The target was a phosphopantetheine-binding protein from Actinomycetes.

Target sequence: MSVDVFAFLVDALKSMNYDTSSVTRETALGANGLELESLAVAEVSIQVEDAYGVRFDEDEAERLAMMTVGDLADEITARMGQK

Starting minibinder sequence: PSRLRERAERAERLLNTLAGRPEPDKGMVFFVAFATLNLYRKILASDDPDAEELARIAAEAYDTLIRVLRERFGATPEEVARTFAEFARKFHRN

All structures and effects on binding described here were computed predictions, not laboratory measurements.

## Step 1: L14K

With L14K, the binder's predicted affinity fell far below that of the starting design. L14, in the binder's first helix, had rested against target L39, A42 and E43, whereas the lysine variant could not be placed reliably on the target. Burying a charge beside the nonpolar L39 and A42 probably cost more than the nearby glutamate could repay.

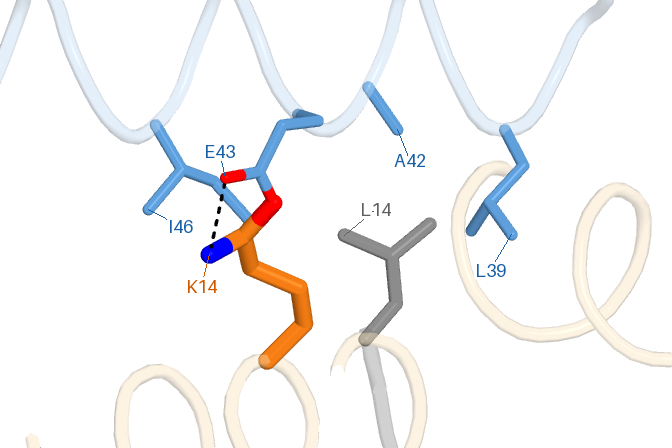
Binder swap L14K, with the old side chain in gray, the new one in orange, and target L39, A42, E43 and I46 in blue. Throughout, dashed lines are the polar contacts of just the one model drawn; only those that persist from model to model count as bonds in the text.

## Step 2: R10Y and R93Q

Modeling suggested that R10Y with R93Q greatly loosened binding relative to the starting design. Binder R10, in helix 1, had formed salt bridges with target E37 and E43, hydrogen-bonded to the M16 backbone, and lain against L39 and A40. Binder loop residue R93 had only grazed target E62. No dependable pose emerged, and losing R10 seemed the likelier cause, although the swaps were not separated.

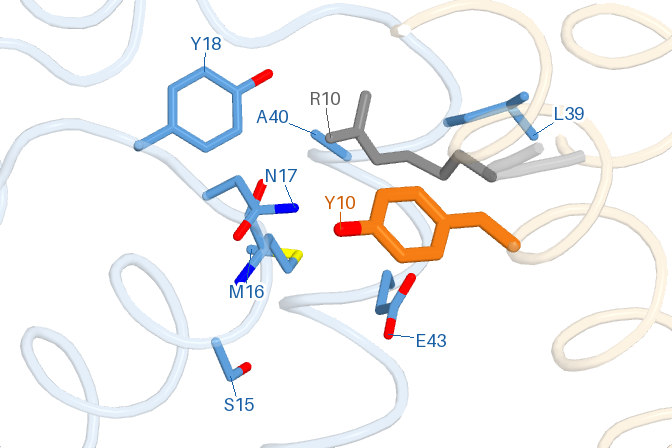
Binder swap R10Y near target M16, L39, A40 and E43.

## Step 3: A61I

A61I on the binder left predicted binding level with the starting design. Neither side chain at this helix 3 position made lasting contact with the target, which probably explained the indifference. Binder A11 gained a contact with target L39, but the swap was not kept.

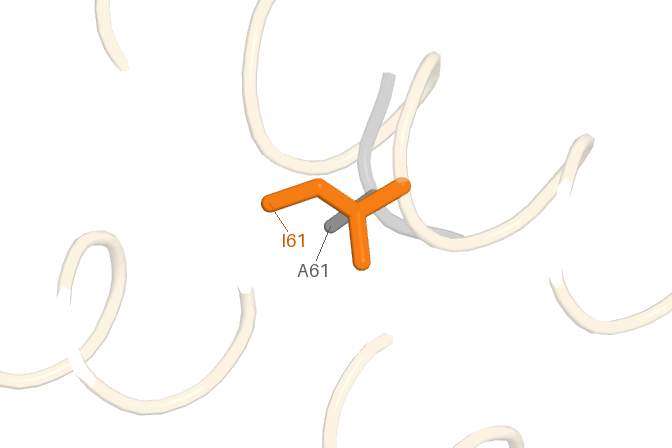
Binder swap A61I, with no target residue near enough to be drawn.

## Step 4: F91W

Swapping in F91W gave a design expected to bind much like the starting one. In the binder's C-terminal loop, phenylalanine had touched target E62, and the larger tryptophan also reached S38, V41, A61 and A65. The wider footprint brought no evident benefit, and the starting design remained the best so far.

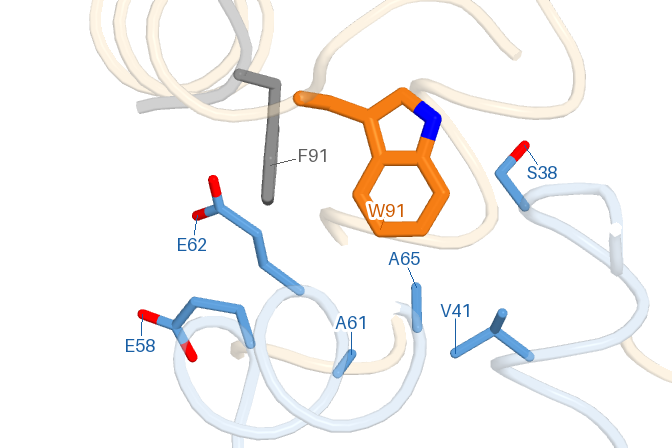
Binder swap F91W near target S38, V41, A61, E62 and A65.

## Step 5: L14V, D25V and K90Y

When the binder carried L14V, D25V and K90Y, its computed affinity held steady, and the starting design was retained. Binder V14 lay against target E43 and I46, giving up leucine's contacts with L39 and A42. In the loop after helix 1, V25 touched target R55 and D57, shedding both aspartate's salt bridge to R55 and its closeness to the like-charged E58. In helix 4, Y90 traded a salt bridge with target D59 for contact with E62. Gains and losses may have canceled.

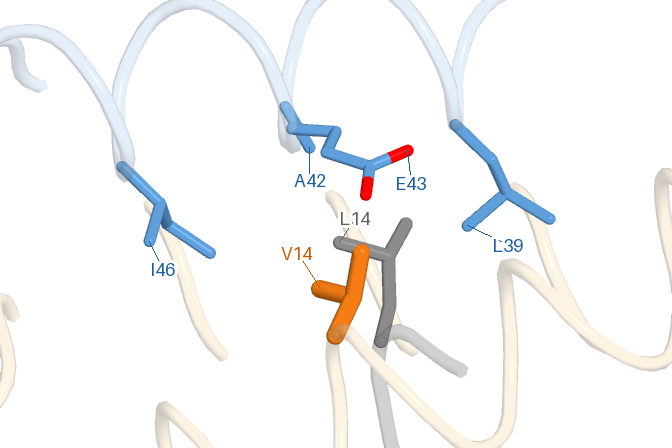
Binder swap L14V near target L39, A42, E43 and I46.

## Step 6: D25R

The modeled complex suggested that D25R tightened binding relative to the starting design. Aspartate had paired with target R55 but sat close to E58. Arginine instead formed salt bridges with target E49 and D57 and a hydrogen bond to the F56 backbone. A long, positive side chain apparently suited this mostly acidic patch, despite the nearby target R55 and the loss of binder K90's bridge to target D59. This became the best design so far.

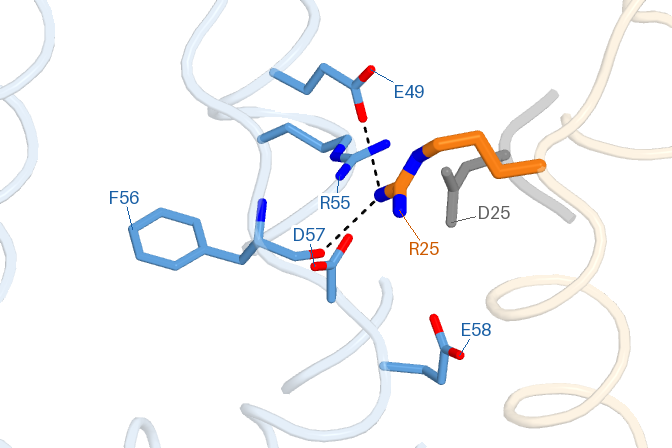
Binder swap D25R near target E49, R55, F56, D57 and E58.

## Step 7: E6D, R10D and F91L

E6D, R10D and F91L together sent predicted binding sharply down from the best design so far. Binder D6 still touched target N17, and L91 kept target A61 while losing E62. D10 lost the arginine's whole network and set a negative charge beside target E43. That reversal was the most plausible cause, even though binder R7 took over the hydrogen bond to the target M16 backbone.

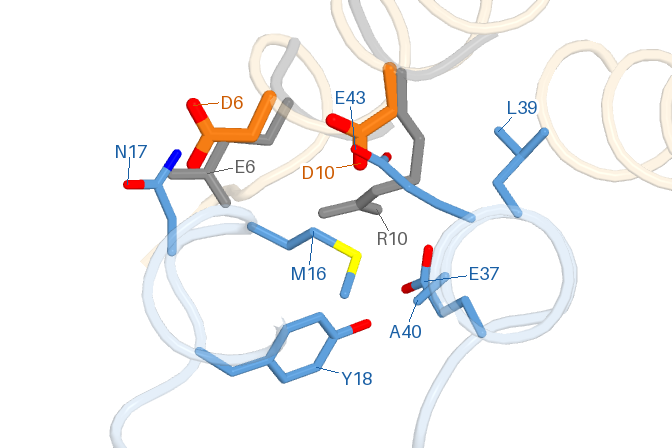
Binder swaps R10D and E6D near target M16, N17, E37 and E43.

## Step 8: R7E and R13E

Swapping R7E and R13E into helix 1 yielded a much weaker predicted binder than the best design so far. Binder R7 had leaned on target E37, where E7 now presented a like charge, and E13 lost the salt bridge to target E43. Binder R10 also let go of target M16, E37 and L39. Repulsion from the acidic surface probably unsettled this helix, though neither swap could be blamed alone.

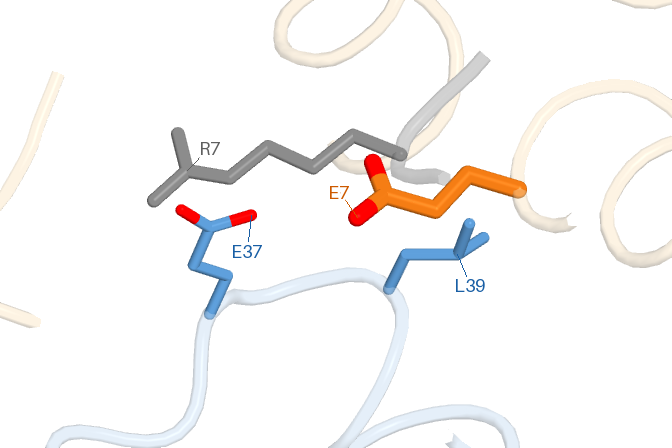
Binder swap R7E near target E37 and L39.

## Step 9: R10N, T17F and G27Y

With R10N, T17F and G27Y, modeled affinity fell well below that of the best design so far, a large loss. Binder T17 in helix 1 and G27 in helix 2 had only skimmed target I46 and E58, respectively, and the variant had no trustworthy pose. Asparagine lacked the charge and reach that binder R10 had used at target E37 and E43, but the new aromatic rings may also have crowded the interface.

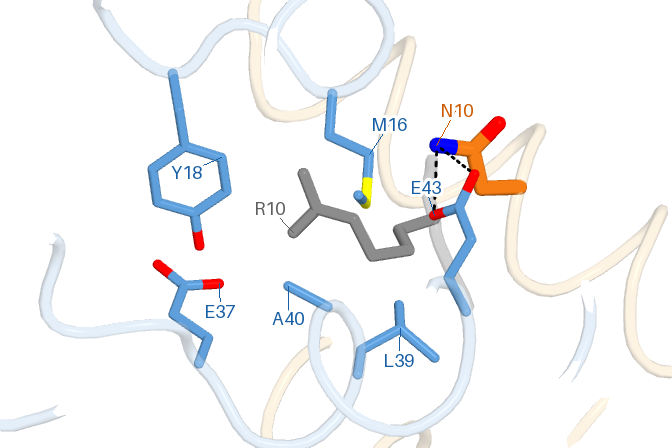
Binder swap R10N near target M16, E37, L39, A40 and E43.

## Step 10: R21K and T64G

The model indicated that R21K with T64G tightened binding compared with the best design so far. Binder loop residue K21 kept arginine's salt bridge to target D50, while position 64, in helix 3, had no persistent target contact before or after. Binder F91 lost its contact with target A61. The contacts did not explain the gain, and both swaps were carried forward alongside D25R.

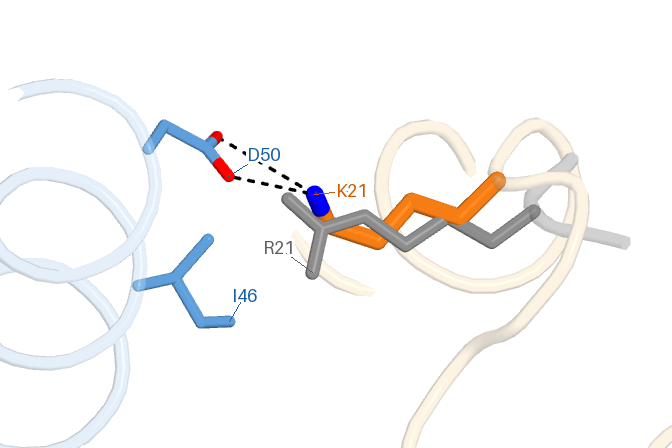
Binder swap R21K near target I46 and D50.

## Step 11: L18F and F31V

L18F and F31V on the binder took computed binding steeply down from the best design so far. In helix 1, F18 met target I46 as leucine had. In helix 2, F31 had spanned target S38, A42, E58 and A61, but valine reached only E58, and binder R25 also lost its bridge to target D57. A gap left by the missing ring was the likeliest explanation, though F31V was not tried alone.

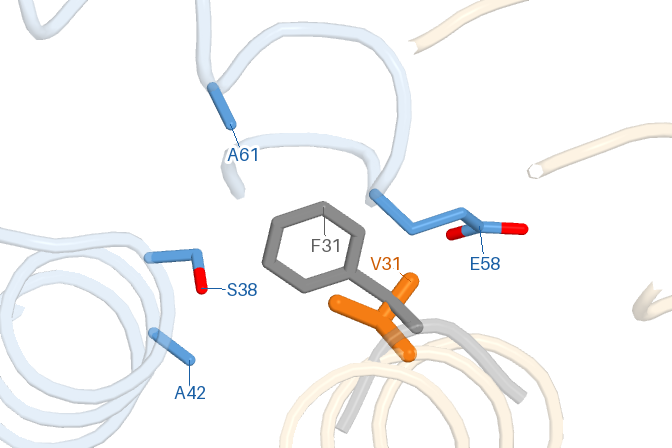
Binder swap F31V near target S38, A42, E58 and A61.

## Step 12: E6V, F91I and R93F

Swapping in E6V, F91I and R93F produced a stronger predicted binder than the best design so far. Binder V6 settled against target N17, which glutamate had scarcely reached. I91 kept only glancing contacts where phenylalanine had rested on target D59, while F93 met target S38 from a previously unengaged position.

Binder R25 added a salt bridge to target E58, and the backbones of binder M28 and H92 hydrogen-bonded to target E58 and E62, respectively. The C-terminal loop may have seated better, but no single swap could be credited. All three were kept.

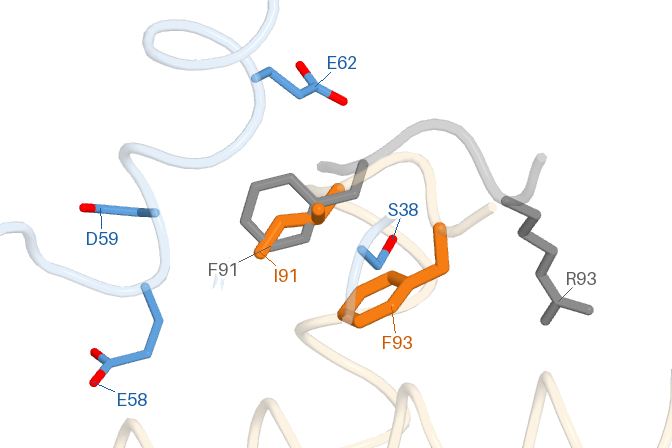
Binder swaps F91I and R93F near target S38, E58, D59 and E62.

## Step 13: H92R and N94Q

When the binder carried H92R and N94Q, its expected affinity stayed near that of the best design so far. Binder R92 preserved the hydrogen bond to target E62, which came from its backbone. Terminal Q94 lost asparagine's hydrogen bonds to target S38 and only brushed S38 and E37. Binder F93 perhaps compensated by touching target E37 and V41 and bonding to S38 through its backbone. Neither swap was retained.

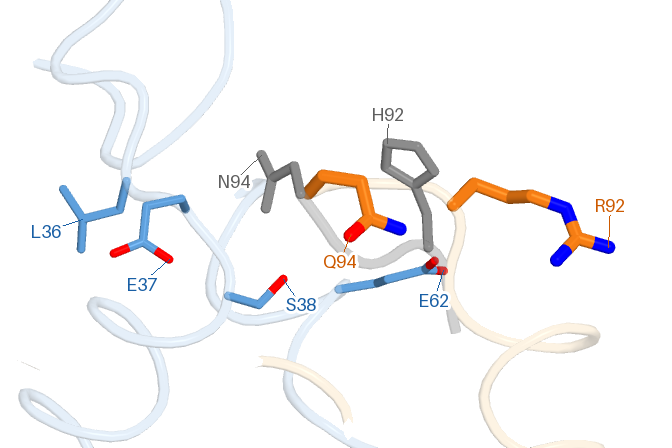
Binder swaps N94Q and H92R near target L36, E37, S38 and E62.

## Step 14: R13Y and F93R

The modeled complex suggested that R13Y with F93R loosened binding relative to the best design so far. Binder Y13 still touched target E43 but could not form a salt bridge. Restoring R93 removed that position's contact with target S38, and the backbone hydrogen bonds of binder M28 and H92 disappeared. Either the lost charge pair or a less settled loop could have contributed.

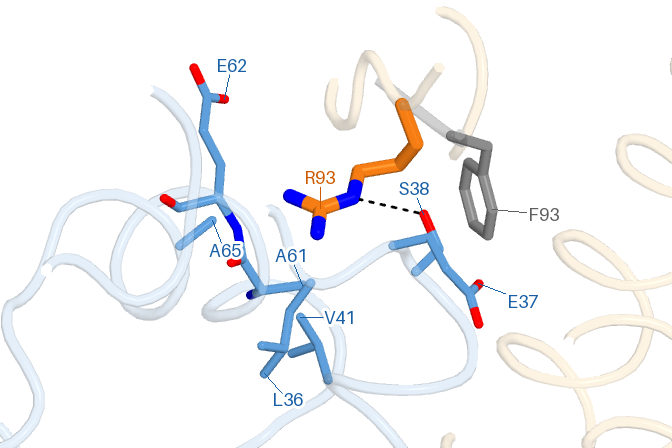
Binder swap F93R near target E37, S38, V41 and E62.

## Step 15: M28N and F31L

M28N and F31L in the binder's second helix brought predicted binding down from the best design so far. N28 kept target I46 and gained a hydrogen bond to E49, but lost contact with A42 and the backbone bond to E58. L31, like valine earlier, reached only target E58. The new polar bond apparently did not offset the thinner nonpolar cover around target A42.

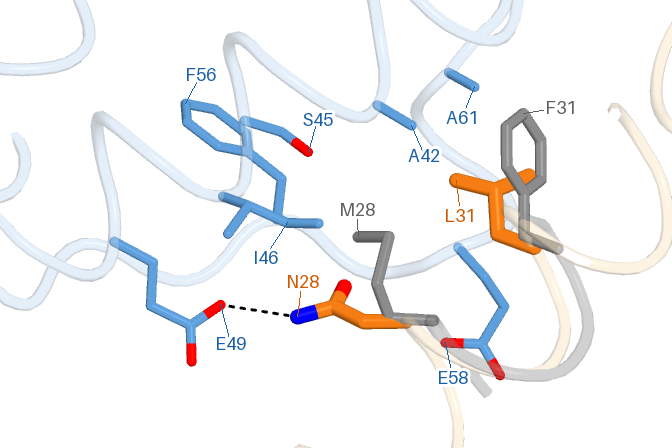
Binder swaps M28N and F31L near target A42, I46, E49, E58 and A61.

## Step 16: A11L, F87L and F93V

Swapping in A11L, F87L and F93V left a binder predicted to be far weaker than the best design so far. In helix 1, L11 pressed on target L39, which alanine had hardly touched, while in helix 4, L87 largely withdrew from target E58. V93 exchanged packing against target S38 for a backbone hydrogen bond to it and contact with E37. Binder R10 shifted from target L39 and A40 toward Y18 and E37, possibly displaced by its bulkier neighbor, although the swaps' effects could not be separated.

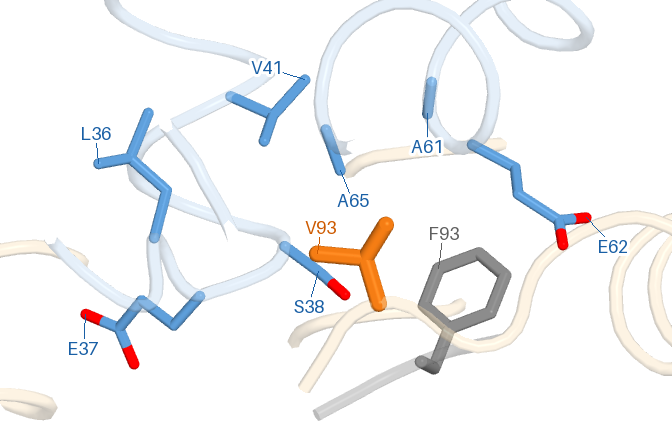
Binder swap F93V, with the old binder laid onto the new pose, near target E37, S38 and V41.

## The resulting design

The best design overall came from step 12 and carried E6V, R21K, D25R, T64G, F91I and R93F. Its predicted binding was far better than that of the starting design, and its interface was modeled with confidence.

Final sequence: PSRLRVRAERAERLLNTLAGKPEPRKGMVFFVAFATLNLYRKILASDDPDAEELARIAAEAYDGLIRVLRERFGATPEEVARTFAEFARKIHFN

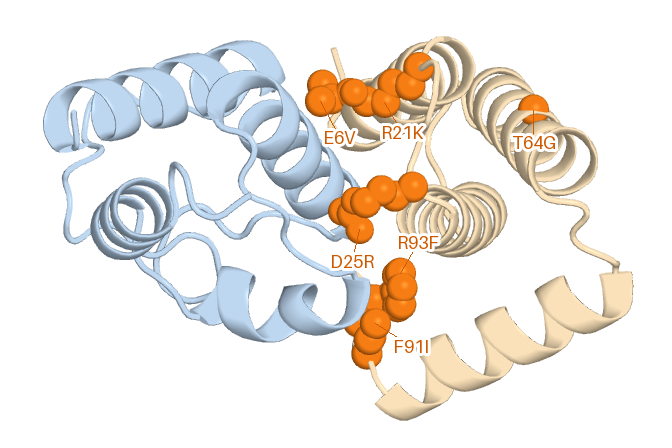
The whole final complex, with the target in pale blue, the binder in pale orange, and side chains differing from the start as orange spheres.

## What the predictions favored

The predictions favored positive side chains around a nonpolar center. Binder R7, R10 and R13 served target E37 and E43, and binder K21 paired with target D50. Binder R25, the only gain traced to a single swap, engaged target E49, D57 and E58. Nonpolar binder residues L14, L18, M28, F31 and A35 covered target L39, A42 and I46, with an aromatic ring apparently preferred at position 31. Toward the binder's C-terminus, F87 and F93 lay against target E58 and S38, respectively, supported by hydrogen bonds from N94 and the H92 backbone.

The predictions disfavored lysine at binder position 14, where valine was tolerated in combination. Combined swaps also argued, less directly, against replacing R10 or R13, facing target E37 and E43 with acidic residues, or shrinking F31. A larger side chain that merely touched more of the target, as tryptophan did at binder position 91, offered no predicted advantage.